Residue by residue: an antibody Fv against a DUF3572 domain-containing protein

The target is a DUF3572 domain-containing protein from Alphaproteobacteria; the stretch used here may be one domain of it. The binder is an antibody Fv made of two chains, VH and VL, and residues are numbered sequentially along each chain as shown, not by an antibody scheme.

Target sequence: MREQGRARDNGPCMVRPDPAPDPETLALMALAYIAGDSDLLERFLALSGLDLEGLKARAQDPNLLGAILDFLLAHEPDLMAFASHSQVLPESIAAARRKLPGAAIID

Starting binder: VH: QVQLQQSGAELVKPGASVKLSCKASGYTFTIFYMYWVKQRPGQGLEWIGEIDPKNGETNFNEKFKSKATLTVDKSSSTAYMQLSSLTSEDSAVYYCTRHLFLAYWGQGTLVTVSA VL: DIQMTQSPASLSVSVGETVTITCRASENIIIFLAWYQQKQGKSPQLLVYAGNQLADGVPSRFSGSGSGTQYSLKINSLQSEDFGSYYCQHDLKSPVTFGGGTKLEIK

Structure prediction before any mutation:
């Protein structure tokens, strides 16, 4: 589904976002977002028990990528800020989480 | 706000040593590595090395391994770099900068090595 | 060691032009690629982190692209304040390395 031109739309039909990135790419974008904000990064490292070298060493580990999305999904203000920054729908982030290992069944 | 405040300019003679400081504020000092970067006049950026403030562990660019010594003082949130056996090749601006994705840089310390 | 090959080394261009600076890593650096601008006599300033994430306060005429080993910084509609030096940098593992730099000068 193609976005109409970036010049402004003239009706109630909103400009469609670009197709959501694949789950691994979206999770890496989330990692980049967290790493660019000192407070988010500190919280993530504290909750995950990782240090910075451990984070970098596991950046392609799908289990870590899932945990990164879980971190954002658990805190709606952070989720909405990331979604806005990255121009993706919050529901696309939740969908991407479900495609990565370790997704919670009862959530 | 994150701030990195570096020590002032140094004018030193060949063969001497100098110790540069970088005082950090606005974040938890022990979580983020500190990087040191060299820039000679009109030249590019060279990574000297890094220190983990939590445990003092260091890694260096091989070019600087025998030139630079990195330390921290956790109680003052200050990182230090000592440069030894100075030559004219060591005349440069030296930056401290905080890992990850170097958004925060000190203002730089000019070291001039002159007979 | 991961080597960063940056090109071109210099550009002489006019205000209003569009420029592209490229950086090639000798191995996959995932997303651990940043771009810096440095004006004469100043500290480097982060422009783009994680390959394509615009740092806070950076004008939208700047954009980063690429993944893996090939990365580009694009500046649309150059402004007079954009002249200076530009560096790419990987931060995947030690030793950290910078590209050789690109000096952007007014024609």
């Amino acid at each position: 589904m193609r976005e109409q031109g970036r010049a402004r739309d003239n009706g109630p039909c909103m400009v469609r976002p670009d197709p959501a990135p694949d789950p691994e790419t979206l999770a890496l974008m989330a990692l980049a977002y967290i790493a660019g904000d000192s407070d988010l990064l500190e919280r993530f490292l504290a909750l995950s028990g990782l240090d910075l070298e451990g984070l970098k060493a596991r950046a392609q580990d799908p289990n870590l990528l899932g945990a990164i999305l879980d971190f954002l999904l658990a805190h709606e203000p952070d989720l909405m800020a990331f979604a806005s920054h990255s121009q993706v729908l919050p529901e696309s982030i939740a969908a991407a989480r479900r495609k990565l290992p370790g997704a919670a069944i009862i959530d | 706000q994150v701030q990195l405040q570096q020590s002032g300019a140094e004018l030193v003679k060949p063969g001497a040593s100098v110790k540069l400081s970088c005082k950090a504020s606005g974040y938890t000092f022990t979580i983020f590595y500190m990087y040191w970067v060299k820039q000679r006049p009109g030249q590019g950026l060279e990574w000297i090395g890094e220190i983990d403030p939590k445990n003092g562990e260091t890694n260096f660019n091989e070019k600087f391994k025998s030139k630079a010594t990195l330390t921290v003082d956790k109680s003052s949130s200050t990182a230090y770099m000592q440069l030894s056996s100075l030559t004219s090749e060591d005349s440069a601006v030296y930056y401290c900068t905080r890992h990850l994705f170097l958004a925060y840089w000190g203002q730089g310390t000019l070291v001039t090595v002159s007979a | 060691d991961i080597q960063m090959t940056q090109s071109p080394a210099s550009l002489s261009v006019s205000v209003g032009e569009t420029v592209t600076i490229t950086c090639r890593a000798s191995e996959n650096i995932i997303i651990f690629l940043a771009w810096y601008q440095q004006k004469q006599g100043k500290s480097p300033q982060l422009l783009v982190y994680a390959g394509n994430q615009l740092a806070d306060g950076v004008p939208s005429r700047f954009s980063g692209s690429g993944s893996g080993t090939q990365y580009s910084l694009k500046i649309n509609s150059l402004q007079s304040e954009d002249f200076g030096s530009y560096y790419c940098q990987h931060d995947l593992k030690s030793p950290v390395t910078f590209g050789g730099g690109t000096k952007l000068e007014i024609k």

The structures and the outcomes alike are computed, not measured: the effect of each replacement is inferred from how a structure prediction model rates the interface. Whether any of these designs binds in reality is unknown.

The modelled site on the target is mostly helical. It offers a nonpolar surface (L28, L31, A32, A35, L41, L45, L52), acidic residues (E42, with E53 nearby) and one prominent base, K56. In the starting pose, VL lays I30 and I31 along L28, L31 and A32, and its D91 forms a salt bridge with K56. VH covers the rest: its first loop lies near E42, and its third loop reaches A35, L52 and K56. Each mutant below is compared with the current lead, meaning the best design so far.

Consider VH Y33S together with VH F101Y. In the starting design, Y33 rests against target E53 and F101 against target A35. Is it correct to say that this double mutant outperforms the current lead in binding the target?

Prediction: Incorrect; it underperforms by a wide margin, and the starting design stays the lead. Neither S33 nor Y101 is placed reliably, so the contacts cannot explain the loss. Nor can it be assigned to one replacement, since the two are made together.

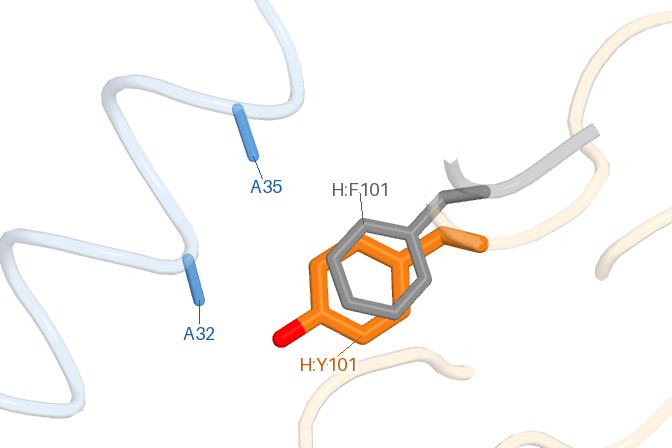
VH F101Y in close-up, with target residues A32 and A35; the old side chain is gray, the new one orange and the target blue. Dashes in these pictures mark polar contacts in a single prediction; the description keeps to bonds found in a majority of the models.

VH I31 sits in the first loop, against target E42. True or false: I31F makes the binder a weaker binder of the target.

Prediction: False; its binding barely shifts, and I31 stays in the lead. F31 still lies on E42 and also reaches L45 and A46. The larger ring probably explains the wider reach, but the extra contact brings no clear predicted benefit.

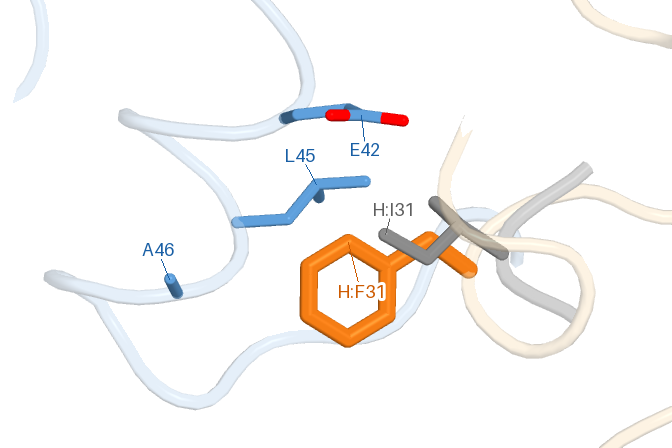
VH I31F in close-up, with target residues E42, L45 and A46.

VH L102, near the end of the third loop, has no steady contact with the target. Does the L102S mutant lose affinity for the target?

Prediction: No, it gains affinity, and S102 is carried forward. The new serine does not touch the target either. Elsewhere, the backbone of VL L92 gains a hydrogen bond to K56, while VH F32 gives up its contact with E42. These changes are indirect, and the contacts do not show why the swap helps.

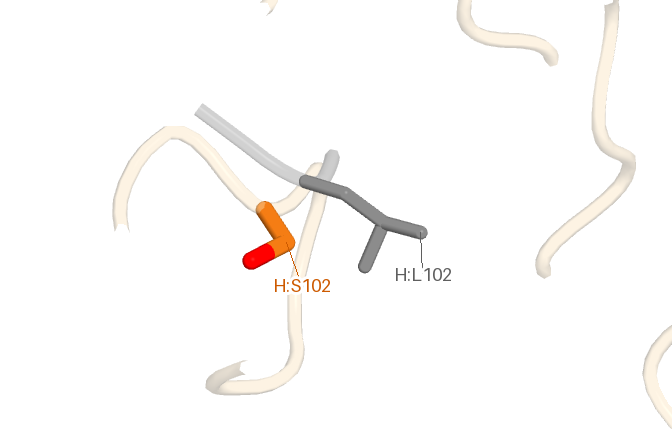
VH L102S in close-up, with no target residue near enough to be drawn.

Next, two neighbors in the first VH loop change at once: I31F and F32Y. In the current lead, I31 lies on target E42, and F32 packs against target L41 and L52. Would the pair be a gain or a loss for binding to the target?

Prediction: A gain, so both replacements join the lead. F31 keeps to E42. Y32 holds L41 and L52, and adds both packing and a hydrogen bond to E42. Since I31F alone made little difference in the earlier lead, Y32 is the likelier source: it keeps an aromatic ring and adds a hydroxyl that can bond to the acid. That remains an inference, because F32Y is not tested alone.

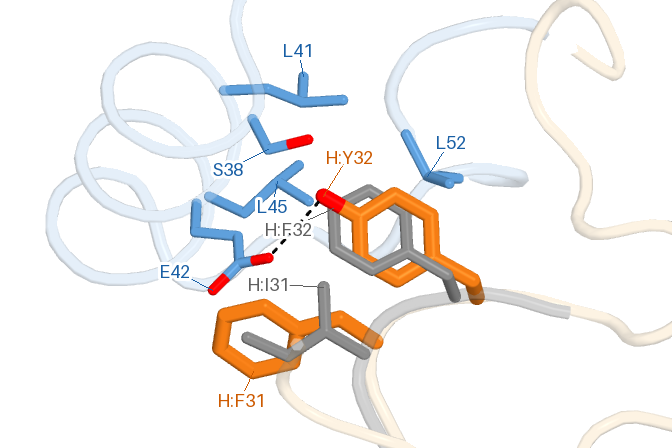
VH I31F and F32Y in close-up, with target residues S38, L41, E42, L45 and L52.

VH F31 now rests on target E42. Would it be possible to tell how binding shifts, if at all, with the F31Y mutant?

Prediction: It doesn't shift, and F31 is retained. Y31 occupies the same place against E42. The two side chains share a ring and differ by one hydroxyl, which forms no listed hydrogen bond here, so a near tie is unsurprising.

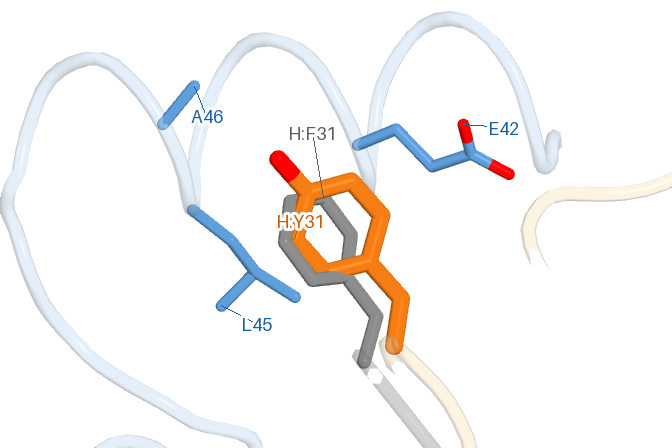
VH F31Y in close-up, with target residues E42, L45 and A46.

VH H99, in the third loop, packs on target L52 and hydrogen-bonds to target K56. Classify the effect of H99D on binding to the target as increased, decreased, or unchanged.

Prediction: Increased, and by a large step; D99 enters the lead. It forms a salt bridge with K56. VH Y35 also gains a hydrogen bond to K56, and VH L100 now reaches A35 and L41, while VL Q53 leaves A32. The likely reason is charge: an aspartate is negative and suits a lysine better than a histidine, which is mostly neutral.

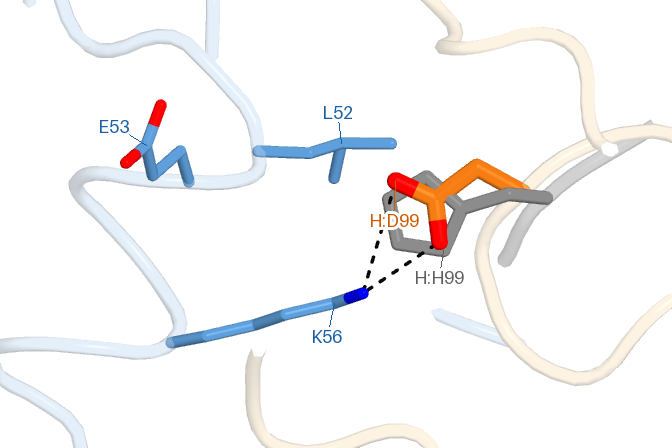
VH H99D in close-up, with target residues L52, E53 and K56.

Now one replacement falls in each chain: VH Y33M and VL A50L. Y33 packs on target E53 and hydrogen-bonds to it, and A50 sits on target A32. Is it correct to say that this mutant outperforms the current lead?

Prediction: Incorrect; it falls far below, and neither replacement is kept. M33 has only a slight contact with E53. L50 stays on A32, but VL I31 loses both L31 and A32, while VL Q53 picks up A32. The bulkier leucine may be crowding its neighbors, though the pair cannot be separated.

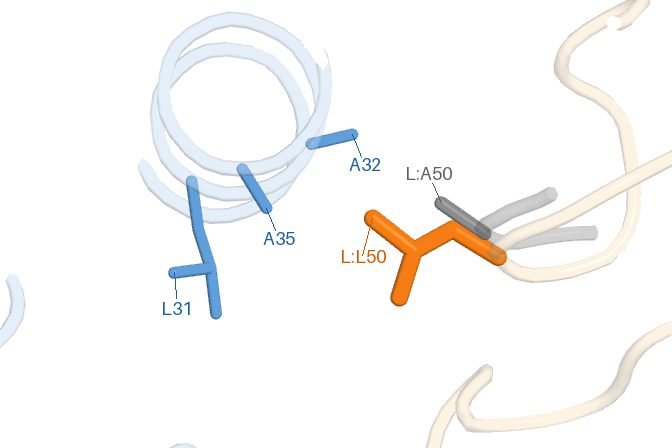
VL A50L in close-up, with target residues L31, A32 and A35.

Two tyrosines of the first VH loop are replaced together: Y32K and Y35E. Y32 packs on target L41, E42 and L52 and hydrogen-bonds to E42; Y35 hydrogen-bonds to target K56. True or false: this makes the binder a weaker binder of the target.

Prediction: True, it becomes much weaker, and both tyrosines remain. On charge alone, each newcomer would seem to suit its partner, lysine facing E42 and glutamate facing K56. Neither is placed with confidence, so the contacts are silent. One plausible reason is that two aromatic rings are lost at once, and opposite charge does not make up for them.

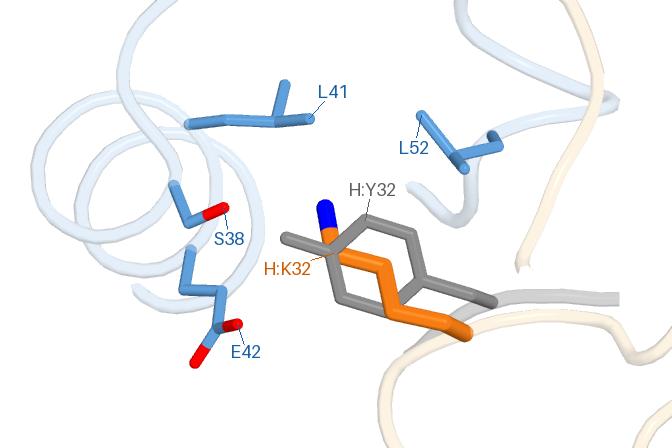
VH Y32K laid onto the earlier design's pose, with target residues S38, L41, E42 and L52.

The third VH loop takes two tyrosines, D99Y and F101Y. D99 holds its salt bridge with target K56, and F101 packs on target A35. Does this double mutant lose affinity for the target?

Prediction: Yes, much affinity is lost, and the lead is unchanged. Neither tyrosine has a dependable position. Tyrosine carries no negative charge to pair with K56, which probably accounts for part of the loss; the share due to F101Y cannot be told.

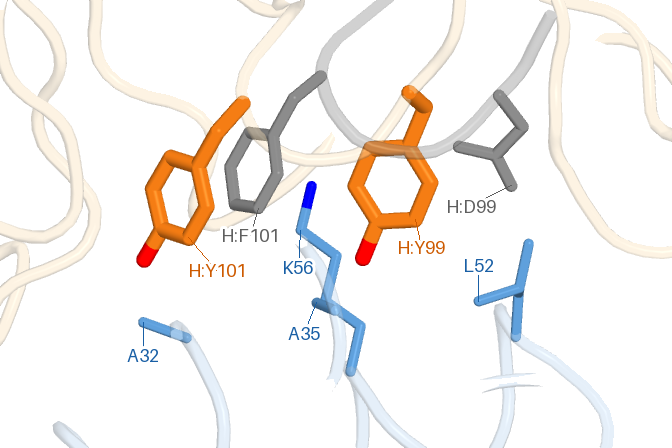
VH D99Y and F101Y in close-up, with target residues A32, A35, L52 and K56.

F31Y returns, this time in a lead that carries D99. VH F31 again rests on target E42. Would F31Y be a gain or a loss for binding to the target?

Prediction: Neither one, so phenylalanine stays. Y31 touches E42 and now L45 as well. As before, keeping the ring appears to be enough, and the added hydroxyl makes no visible difference.

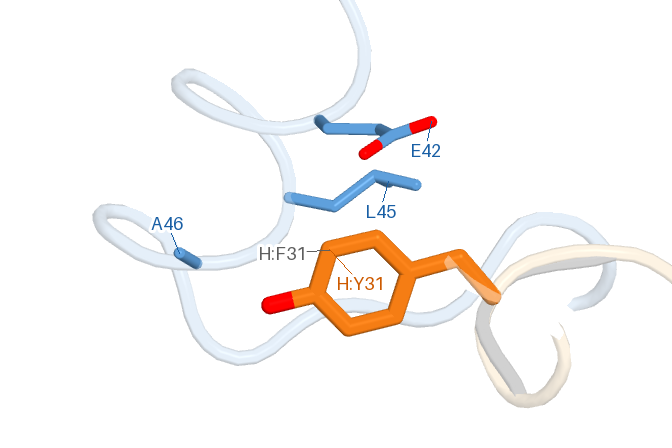
VH F31Y in close-up, with target residues E42, L45 and A46.

Two aromatic positions change together: VH F31W and VH F101L. F31 lies on target E42, and F101 on target A35. Would it be possible to tell how binding shifts, if at all, with this mutant?

Prediction: It shifts downward, and far; both phenylalanines are kept. W31 spreads over E42, L45 and A46, yet L101 has no steady contact with the target. The smaller, non-aromatic leucine may fail to fill the place of F101, but the tryptophan cannot be cleared of blame.

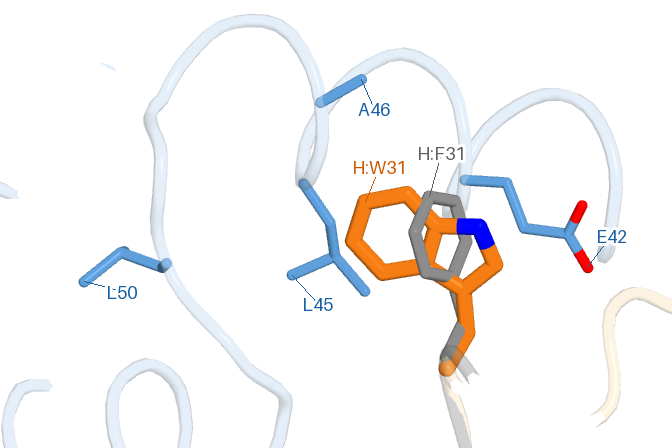
VH F31W in close-up, with target residues E42, L45, A46 and L50.

VH Y35, at the end of the first loop, hydrogen-bonds to target K56. Classify the effect of Y35D on binding to the target as increased, decreased, or unchanged.

Prediction: Decreased, strongly, so Y35 stays. This is a single replacement, and the loss belongs to it alone. D35 has no reliable placement, even though its charge is opposite to that of K56. Aspartate is much smaller than tyrosine and has no ring, so it probably cannot fill the same space.

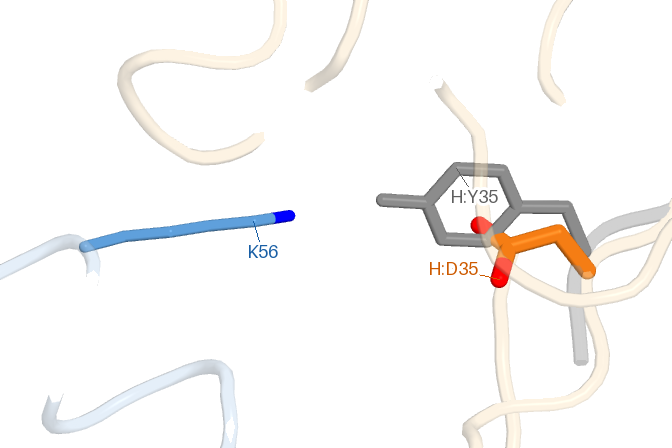
VH Y35D laid onto the earlier design's pose, with target residue K56.

VH R98 opens the third loop and hydrogen-bonds to target S38. Is it correct to say that the R98T mutant outperforms the current lead in binding the target?

Prediction: Incorrect; it underperforms, and the arginine is retained. T98 makes no steady contact with the target. Threonine can form hydrogen bonds too, but it is much shorter than arginine, and is probably too short to reach S38.

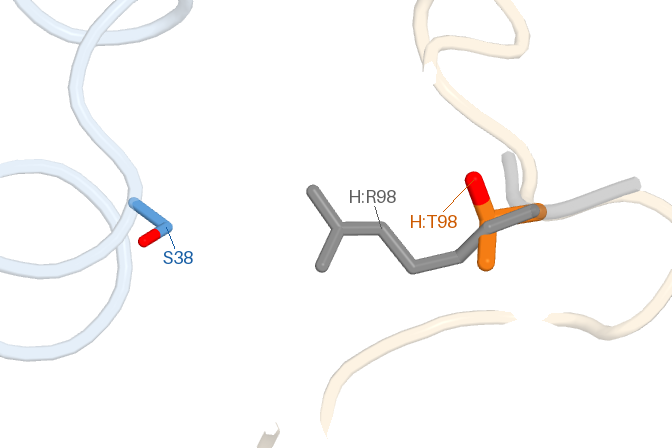
VH R98T in close-up, with target residue S38.

Take VH Y33D with VH A103M. Y33 packs on target E53 and hydrogen-bonds to it; A103 has no steady contact with the target. True or false: this pair makes the binder a weaker binder of the target.

Prediction: False, it becomes a stronger binder, and both replacements enter the lead. D33 makes no steady contact, so the tie to E53 is given up. M103 lightly meets A35 and G36, VL Q53 gains A32, and VH L100 loses L41. The longer methionine may help by its reach, but these mixed changes do not settle which replacement matters.

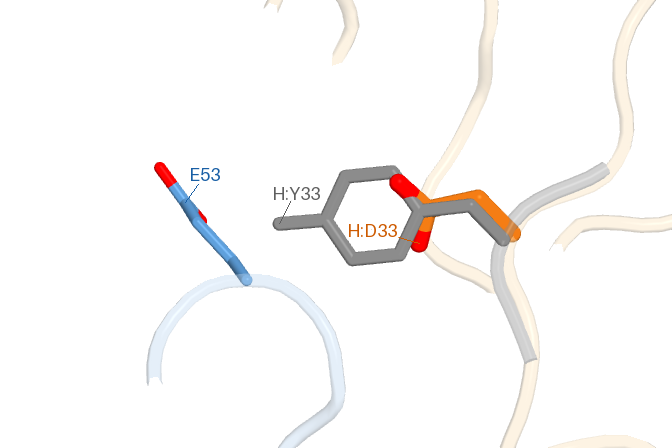
VH Y33D in close-up, with target residue E53.

VH D99 packs on target L52 and holds the salt bridge with target K56. Does the D99L mutant lose affinity for the target?

Prediction: Yes, affinity is lost, and D99 stays. L99 packs on both L52 and K56, but an uncharged side chain cannot form the salt bridge, the likeliest reason for the drop. The pose also shifts: VH L100 trades A35 for K56, and VH D33 and E50 now lie close to E53, like charge near like.

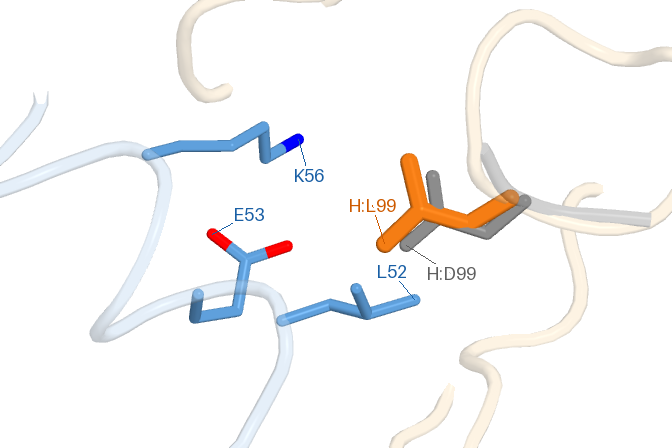
VH D99L in close-up, with target residues L52, E53 and K56.

Again each chain changes once: VH Y32K and VL Y49F. Y32 packs on target L41, E42 and L52 and hydrogen-bonds to E42; Y49 rests on target G36. Would this be a gain or a loss for binding to the target?

Prediction: A loss, and a large one; the lead is unaltered. K32 keeps only a faint contact with L52, and VH T28 loses its hydrogen bond to E42. F49 still rests on G36, which points toward Y32K without proving it. Lysine's flexible chain is likely a poor substitute for a ring against the leucines.

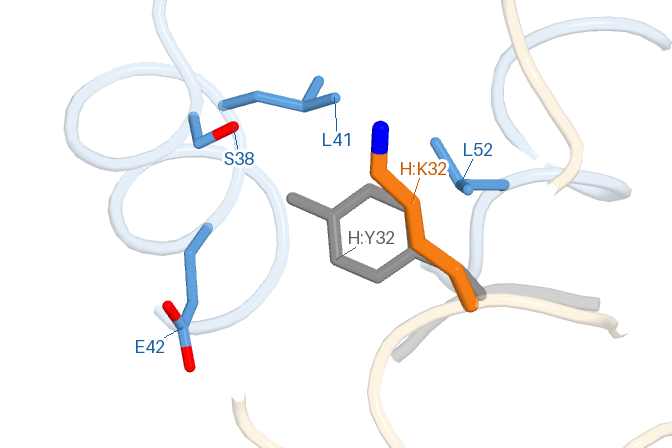
VH Y32K in close-up, with target residues S38, L41, E42 and L52.

Two tyrosines of the first loop are exchanged, VH Y27T and VH Y32R. Y27 has a slight contact with target E42, while Y32 packs on target L41, E42 and L52 and hydrogen-bonds to E42. Would it be possible to tell how binding shifts, if at all, with this mutant?

Prediction: It shifts downward, and neither replacement is adopted. R32 packs on L52 and hydrogen-bonds to S38, but no longer meets L41 or E42. T27 has no steady contact, T28 loses its bond to E42, and L100 moves from A35 to K56. Losing the ring at position 32 is a plausible cause, though Y27T may contribute.

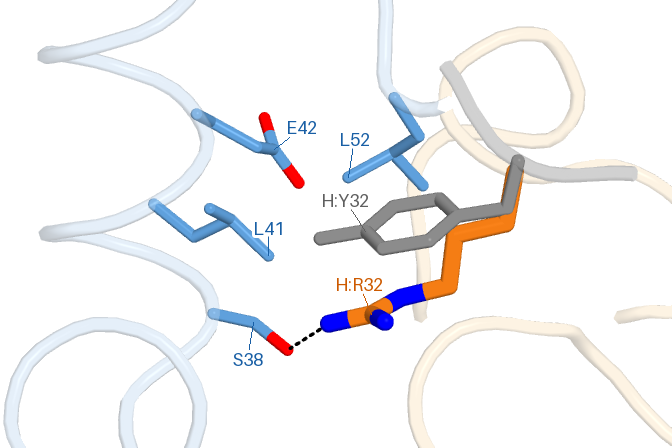
VH Y32R in close-up, with target residues S38, L41, E42 and L52.

The best design overall is therefore the lead that took in Y33D and A103M. It differs from the start by six replacements, all in VH: I31F, F32Y, Y33D, H99D, L102S and A103M. It is predicted to be far better than the starting design.

Final binder: VH: QVQLQQSGAELVKPGASVKLSCKASGYTFTFYDMYWVKQRPGQGLEWIGEIDPKNGETNFNEKFKSKATLTVDKSSSTAYMQLSSLTSEDSAVYYCTRDLFSMYWGQGTLVTVSA VL: DIQMTQSPASLSVSVGETVTITCRASENIIIFLAWYQQKQGKSPQLLVYAGNQLADGVPSRFSGSGSGTQYSLKINSLQSEDFGSYYCQHDLKSPVTFGGGTKLEIK

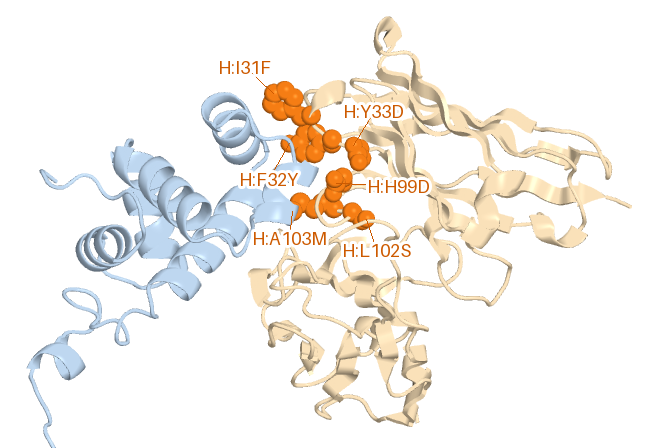
The whole final complex, target pale blue and binder pale orange, with the side chains that differ from the start as orange spheres.

What does this target want from a binder? The predictions favor, above all, a negative charge facing K56. At VH 99, aspartate is far better than histidine and better than leucine, each in a single swap; tyrosine also fails, alongside F101Y. VL D91 makes a second salt bridge with K56, though it is never varied.

VH 32 favors an aromatic ring that can also hydrogen-bond, set among L41, L52 and E42. Lysine and arginine there go with losses every time, always in company with another replacement. VH 35 favors tyrosine: aspartate alone is costly. VH 98 favors a long side chain that reaches S38. VH 31 is tolerant, with isoleucine, phenylalanine and tyrosine nearly equal in single swaps, so added contact there is no promise of gain.

VH F101, against A35, is best left alone, although tyrosine and leucine were tried only alongside other changes. VH 33 remains open: serine and methionine appear in losing pairs, aspartate in a winning one. Serine at VH 102 helps for reasons the contacts do not show. On VL, I30 and I31 supply the nonpolar cover for L28, L31 and A32, and Q53 hydrogen-bonds to H85; none of the three is tested.

What to avoid is trading a well-packed ring for a charge merely because the charge looks complementary, removing the acid opposite K56, and, more tentatively, crowding acidic side chains around E53.